A phenylalanine on a loop of the target, a bacterial MIP18 family-like domain-containing protein, lies against the heavy chain of the starting antibody Fv. An acidic loop and a serine-proline-glycine stretch also line the site. All structures and effects on binding described here come from computer modelling, not from laboratory tests.

Target: MKQFVPLKLDDSENHEKPVQQELPPSDAPVVDRIIANIKTVYDPEIPVDIFSLGLIYSVRFYEETKKAEVVMTLTSPGCFAAGMIPGQVEQKVLEVPEVETVHVELTFDPPWDKSMMSEAAKLELGFW

Starting design: VH: QVQLQQSGTELKKPGASVKISCKATGYTKTTIIIEWIKQRPGHGLEWIGEISLNTGQANYNENFKGKATFTANTSSNTVYMQLSSLTSEDSAVYYCARKKRFKGLPYWGQGTLVTVSA VL: DIVMTQSQKFMSTSVGDRVSVTCKASQNVHDWLAWYQEKPGQSPKTLIYSATYRSSGVPDRFTGSASGTDFTLTITNVQSEDLAEYFCQQHYAYPFTFGGGTKLEIK

In silico complex, binder last:
Amino acid sequence: MKQFVPLKLDDSENHEKPVQQELPPSDAPVVDRIIANIKTVYDPEIPVDIFSLGLIYSVRFYEETKKAEVVMTLTSPGCFAAGMIPGQVEQKVLEVPEVETVHVELTFDPPWDKSMMSEAAKLELGFW
Amino acid sequence: QVQLQQSGTELKKPGASVKISCKATGYTKTTIIIEWIKQRPGHGLEWIGEISLNTGQANYNENFKGKATFTANTSSNTVYMQLSSLTSEDSAVYYCARKKRFKGLPYWGQGTLVTVSA
Amino acid sequence: DIVMTQSQKFMSTSVGDRVSVTCKASQNVHDWLAWYQEKPGQSPKTLIYSATYRSSGVPDRFTGSASGTDFTLTITNVQSEDLAEYFCQQHYAYPFTFGGGTKLEIK
């Protein structure tokens, strides 16, 4: 019995989070600043940032080791940009001063689907 | 709209090589990715690989590594496929087609016939 | 490699009929499935993308559907100009394999 779970509302931190272009202040939580930097990464085929595409599954920062962990996906394993996007995420995460190391894990479990995009991204791409 | 124009028919002897061009016309702000596809009678369609016109980065079907090589000339909006060490099995129609994310191959070239015979 | 199987190599029908062309993927390709039409002497033309979406300019009598790894192109009210070979292709994982094709003959 699969139902729409209001995880989208629990994920409404995405609704209440800062605009896609502006960086949070330097005293914002490290994770929020990591996410803001990730939002500057764009898919080369699609004029939408990868966070709005729903490609980021989790972001964690470990204060004791100064390590960031990002779990992400691609729209499919056959994404042309598969060799580029994870490296760009790594670069952008490392630009956060508190981050000393980063591990970006690429997974297709769960597989991405169009429902994972923000409403703005769906509008931009013509998926309703 | 994007249109793809391929170079003309090629007649080659075994052991030669051939270079097929595919010129893209039309405007887009995003990356243009071109797939190359082989069609032999009785063998259906085979995906050879793809190349970015913008960067020249390519992905190949393992079955065509060593046979096919892709290049791009960004200033002329043209990609090329070179087939080396031709045999009769390389006789086919070769298509270029533009891939669009989520939309398959909405634009196809007219095809290039390559015939390899002694 | 993901194998795409079109079990019917040939199909014969009459104008006005309904026909279904099938394609089965050996692995889950989700909705990354397209259908192409190749008429005699012409380049292939994309009919359906993302398993169920019609390309621009494709008549409503062409519909795509999917159930798990089974994909179907249905043509209703078949017209004489539908004489073609029909191919499926998956774009989920490299290499982007095609089905073997189904030639539709019209009486």

Numbering is sequential along each chain. Binder residues are marked heavy or light, and each round is compared with the working design, the best so far.

## Round 1: light 92

Is light Tyr92Val tolerated without loss of affinity?

Prediction: No, affinity falls sharply. In CDR-L3, the tyrosine rests on target Ser76 and Pro77, while its backbone hydrogen-bonds to Ser76 and Gly78. The valine variant cannot be placed reliably on the target. A short, branched side chain probably fails to replace the ring's broad surface, so tyrosine stays.

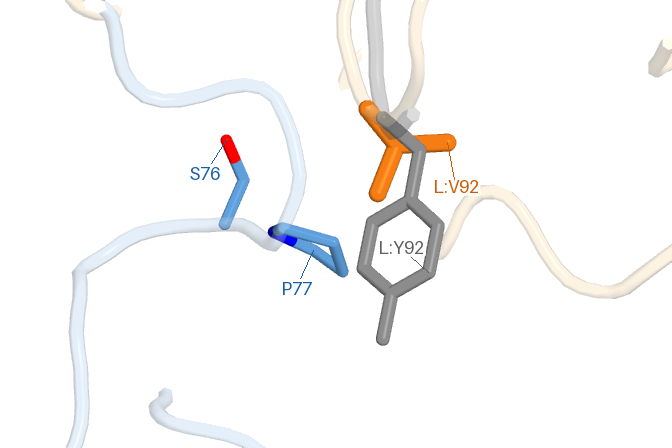
Light Tyr92Val near target Ser76 and Pro77, with the old side chain gray, the new one orange and target residues blue. Each close-up shows one of several predicted models, with close polar atoms joined by dashes; the description keeps to bonds found in a majority of the models.

## Round 2: heavy 101

What is the impact of heavy Arg101Lys on binding strength?

Prediction: Binding strength increases. Both CDR-H3 residues form salt bridges with target Asp43 and Glu45 and a hydrogen bond to Thr75. Lysine also extends the packing from Glu45 and Ile46 to Asp43 and Thr75, suggesting that its slimmer tip fits this acidic spot better. It enters the working design.

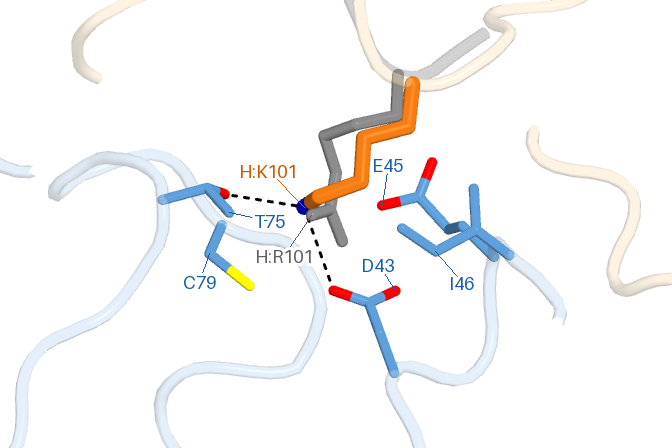
Heavy Arg101Lys with target Asp43, Glu45, Ile46 and Thr75.

## Round 3: heavy 57

Does heavy Gln57Trp confer improved recognition of the target?

Prediction: No, recognition worsens. Glutamine in CDR-H2 lies against target Phe80. Tryptophan keeps that contact and reaches Met84 too, so the contacts leave the decline unexplained. Glutamine is retained.

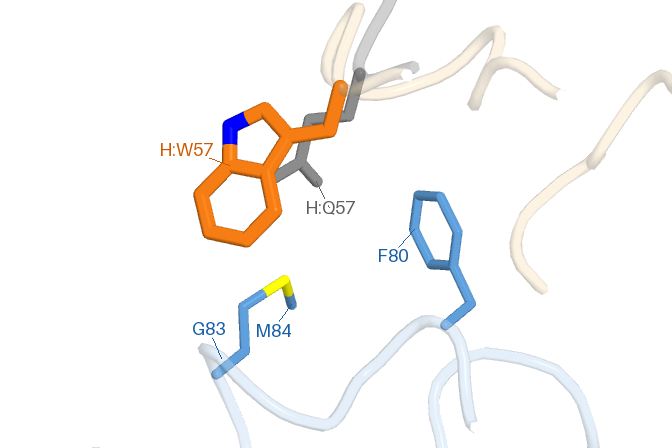
Heavy Gln57Trp with target Phe80 and Met84.

## Round 4: light 50

Is light Ser50Phe tolerated without loss of affinity?

Prediction: Yes, and affinity even improves. This CDR-L2 position trades a hydrogen bond to target Lys114 for packing against Lys114 and Phe127. Meanwhile, heavy Phe102 exchanges target Ile46 and Lys114 for Leu125. Covering an aromatic ring and lysine's hydrocarbon stem seems worth more than the polar bond. The mutation is carried forward.

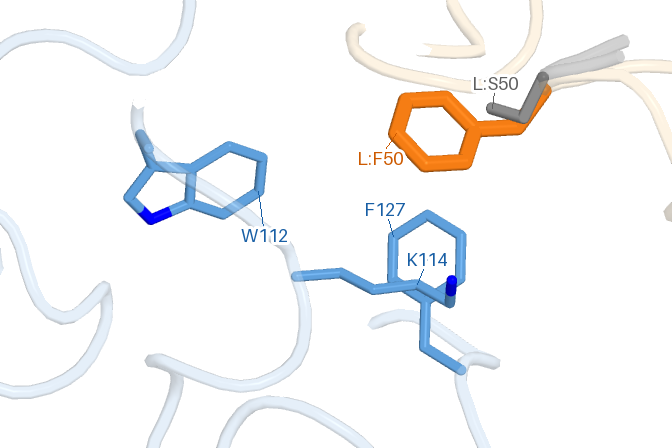
Light Ser50Phe with target Lys114 and Phe127.

## Round 5: heavy 50, 57 and 102

How does heavy Glu50Phe/Gln57Leu/Phe102Met affect binding strength?

Prediction: Binding strength decreases greatly. Both new CDR-H2 residues touch target Phe80, but leucine lacks the hydrogen bond that glutamine makes to its backbone in the working design. In CDR-H3, methionine keeps target Trp112 and Phe127 while losing Thr75 and Leu125. Gains elsewhere, including a salt bridge from heavy Lys99 to target Glu45, do not compensate. No single mutation can be blamed, and none is kept.

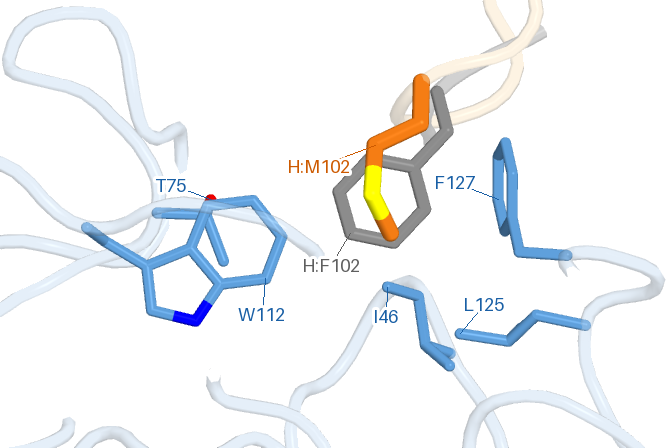
Heavy Phe102Met with target Thr75, Trp112, Leu125 and Phe127.

## Round 6: light 49, 52 and 93

Does light Tyr49Trp/Thr52Ser/Ala93Tyr confer improved recognition?

Prediction: Yes, recognition improves. At framework position 49, tyrosine only grazes target Gly126, whereas tryptophan covers Gly126 and Phe127. In CDR-L3, the new tyrosine meets target Pro77, where alanine only brushed Gly78. Position 52 has no lasting contact either way.

Heavy Lys103 gains a hydrogen bond to the target Leu125 backbone, and light Trp32 reaches target Trp112. Light Tyr92 loses its bond to target Ser76, and heavy Lys101 its packing on Thr75. The added aromatic surface plausibly helps, but credit belongs to the set, and all three join the working design.

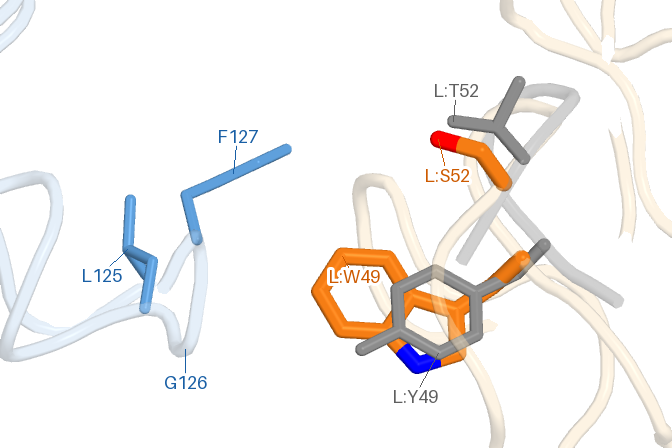
Light Tyr49Trp/Thr52Ser with target Leu125, Gly126 and Phe127.

## Round 7: heavy 30

Is heavy Thr30Arg tolerated without loss of affinity?

Prediction: Yes, affinity is essentially unchanged. Threonine in CDR-H1 touches target Glu45 and Ile46. Arginine adds Pro47 but forms no salt bridge despite the nearby acid, and light Trp32 loses target Trp112. Threonine stays.

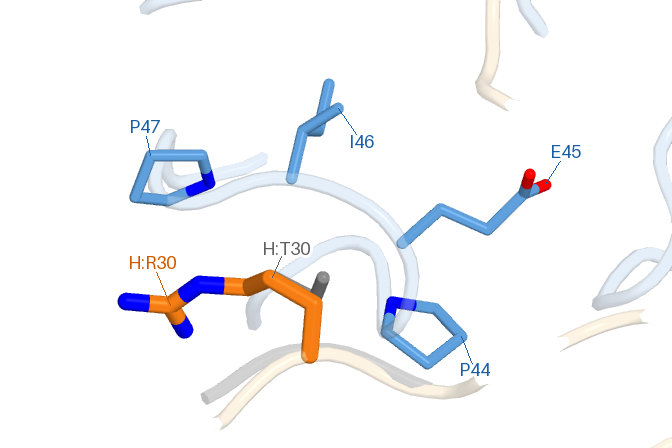
Heavy Thr30Arg with target Glu45, Ile46 and Pro47.

## Round 8: light 53

What does light Tyr53Phe do to binding strength?

Prediction: Binding strength is about the same. Either CDR-L2 ring lies against target Lys114 and Phe127, so the hydroxyl appears dispensable. The working design keeps tyrosine.

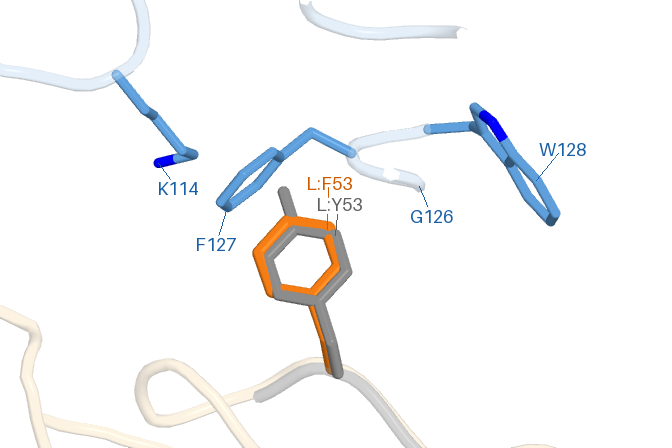
Light Tyr53Phe with target Lys114 and Phe127.

## Round 9: heavy 30

Does heavy Thr30Asp improve recognition of the target?

Prediction: No; recognition is largely unaffected. Aspartate gives up threonine's packing on target Glu45 and Ile46, only skimming Glu45 and Pro47. With either charge accepted, this position seems to contribute little. The mutation is not adopted.

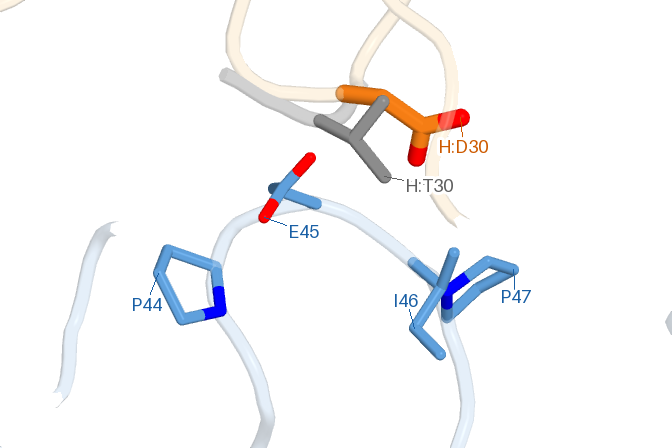
Heavy Thr30Asp with target Glu45, Ile46 and Pro47.

## Round 10: heavy 102, light 31 and 93

Is heavy Phe102Tyr with light Asp31Gly/Tyr93Pro tolerated without loss of affinity?

Prediction: No, affinity drops. Heavy Tyr102 keeps phenylalanine's partners and adds target Ile46. In CDR-L1, glycine removes a faint contact with target Lys114, while light Pro93 only brushes target Pro77 and Gly78. Light Tyr92 regains its bond to target Ser76, but heavy Lys101 loses its salt bridge to Glu45, and light Trp32 loses Trp112. The lost bridge and thinner packing may explain the drop, though the mutations cannot be separated. All are discarded.

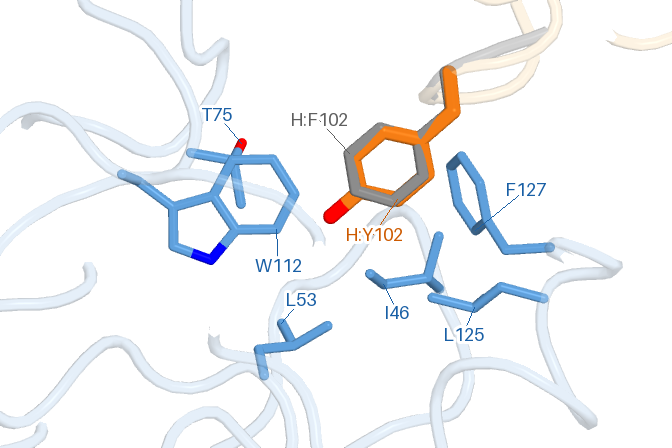
Heavy Phe102Tyr with target Ile46, Thr75, Trp112, Leu125 and Phe127.

## Round 11: heavy 99

What is the impact of heavy Lys99Gly on binding strength?

Prediction: Binding strength decreases greatly. This CDR-H3 lysine makes only glancing contact with target Glu45 and Phe80, and glycine makes none that lasts. Heavy Gln57 loses its bond to target Phe80, and light Trp32 loses Trp112. Light Asp31 pairs with target Lys114 but nears the like-charged Asp113. Direct contacts hardly account for so large a loss; lysine may support the loop's shape or offset the target's negative charge. It stays.

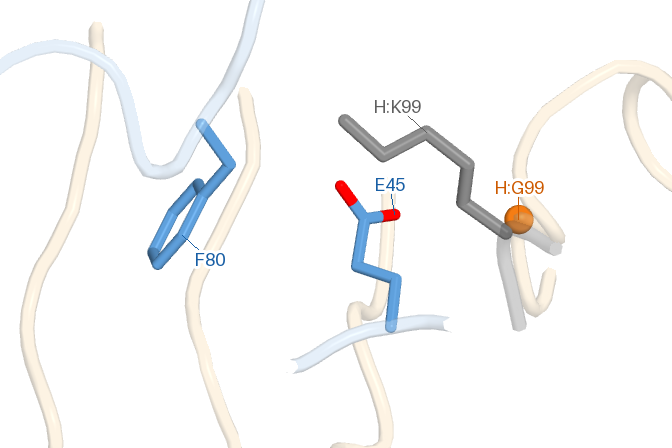
Heavy Lys99Gly with target Glu45 and Phe80.

## Round 12: light 92

Does light Tyr92Ala confer improved recognition?

Prediction: No, recognition worsens. The backbone hydrogen bond to target Gly78 survives, but packing on Ser76 and Pro77 disappears. Light Trp32 swaps its contact with target Trp112 for a bond to the Thr75 backbone, and light Asp31 approaches target Asp113. Together with the valine result, this suggests that the ring itself matters. Tyrosine remains.

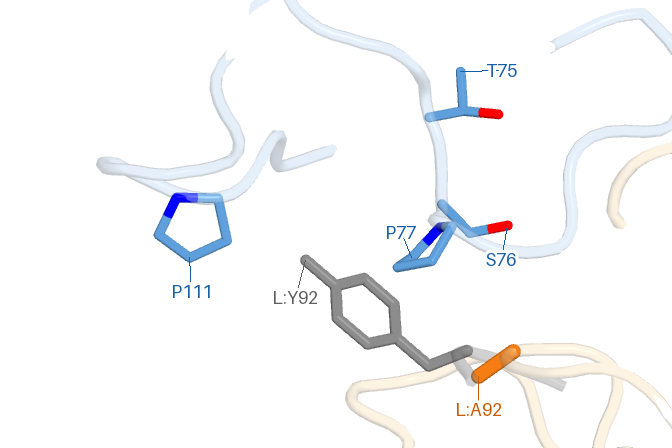
Light Tyr92Ala with target Ser76 and Pro77.

## Round 13: heavy 30

Is heavy Thr30Val tolerated without loss of affinity?

Prediction: Yes, affinity stays about level. Valine, similar in shape to threonine, keeps target Glu45 and Ile46 and adds Pro47, while light Trp32 again loses target Trp112. The hydroxyl seems unnecessary, but with no gain the working design stands.

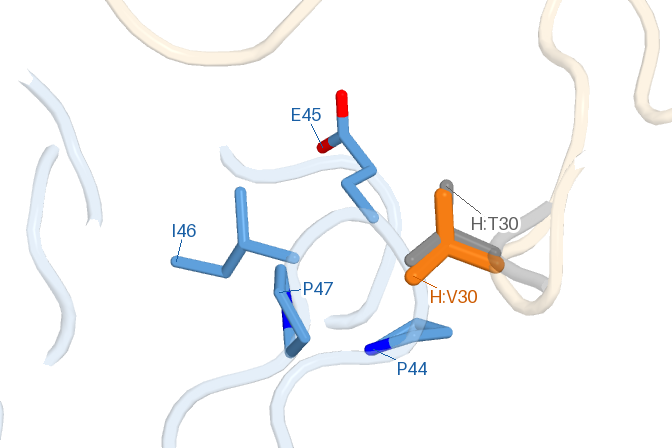
Heavy Thr30Val with target Glu45, Ile46 and Pro47.

## Round 14: heavy 99 and 101, light 49

How does heavy Lys99Arg/Lys101Asn with light Trp49Ile affect binding strength?

Prediction: Binding strength decreases greatly. No reliable bound arrangement emerges, so the new contacts are unknown. Neutral asparagine cannot reproduce lysine's salt bridges to target Asp43 and Glu45, and isoleucine lacks the ring that covers target Gly126 and Phe127. Arginine keeps the charge at heavy 99 but adds bulk. Any of these could contribute, and none is kept.

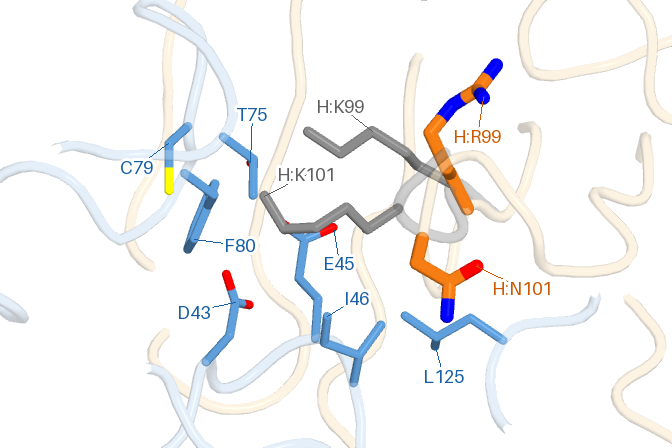
Heavy Lys99Arg/Lys101Asn, laid onto the earlier design's pose, with target Asp43, Glu45, Thr75 and Phe80.

## Round 15: heavy 33, 50 and 100

Does heavy Ile33Phe/Glu50Asp/Lys100Arg improve recognition?

Prediction: No, recognition worsens. In CDR-H1, phenylalanine adds target Pro44 to isoleucine's contacts with Glu45 and Phe80. Aspartate still touches Phe80, and arginine, like lysine, only grazes Glu45. Heavy Lys101 gains a backbone bond to target Glu45, but heavy Gln57 loses its bond to Phe80, and light Trp32 loses Trp112. Crowding around target Phe80 is one possible cause, though no mutation is isolated. The set is dropped.

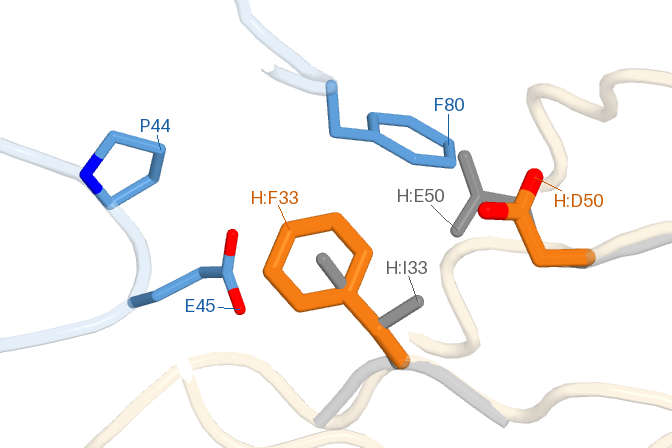
Heavy Ile33Phe/Glu50Asp with target Pro44, Glu45 and Phe80.

## Round 16: light 50

Is light Phe50Met tolerated without loss of affinity?

Prediction: Yes, affinity is roughly unchanged. Methionine holds on to target Phe127 but releases Lys114, which forms a salt bridge with light Asp31 as that residue nears target Asp113. Hydrophobic contact with Phe127, aromatic or not, seems to be what counts. Phenylalanine stays.

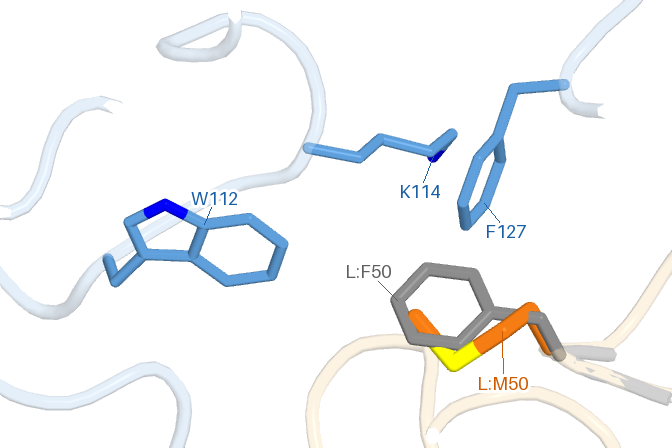
Light Phe50Met with target Lys114 and Phe127.

## What the target wants

The best design is the one from round 6, carrying heavy Arg101Lys and light Tyr49Trp/Ser50Phe/Thr52Ser/Ala93Tyr. It is predicted to bind far better than the starting design, with a confidently modelled interface.

Final design: VH: QVQLQQSGTELKKPGASVKISCKATGYTKTTIIIEWIKQRPGHGLEWIGEISLNTGQANYNENFKGKATFTANTSSNTVYMQLSSLTSEDSAVYYCARKKKFKGLPYWGQGTLVTVSA VL: DIVMTQSQKFMSTSVGDRVSVTCKASQNVHDWLAWYQEKPGQSPKTLIWFASYRSSGVPDRFTGSASGTDFTLTITNVQSEDLAEYFCQQHYYYPFTFGGGTKLEIK

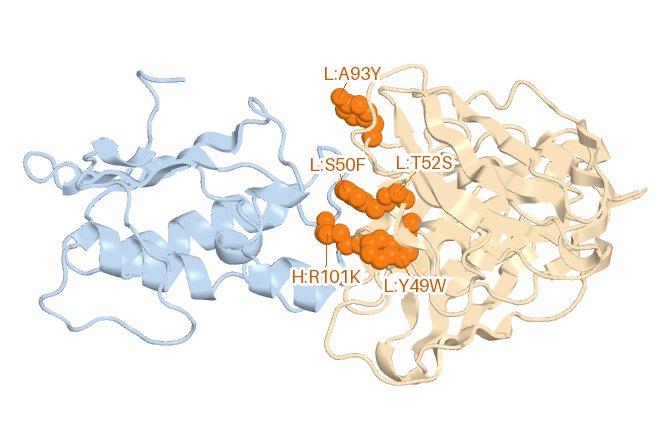
The whole final complex, with the target pale blue, the binder pale orange and side chains that differ from the start as orange spheres.

At target Asp43 and Glu45, the predictions favor a positive charge from heavy 101, with lysine ahead of arginine, and a lysine retained at heavy 99. Around target Phe127, they favor hydrophobic cover: phenylalanine or methionine at light 50, and tyrosine or phenylalanine at light 53. Light Trp49 and heavy Phe102 complete that patch, though neither is tested alone.

Target Ser76 and Pro77 are best met by the ring of light Tyr92, with light Tyr93 alongside. Around target Phe80, the original heavy Ile33, Glu50 and Gln57 fare better than any replacement tried. Heavy 30 accepts charged, polar or nonpolar side chains.

The predictions argue against shrinking light 92, removing the side chain at heavy 99, or adding aromatic bulk beside target Phe80, where extra contacts bring no modelled benefit.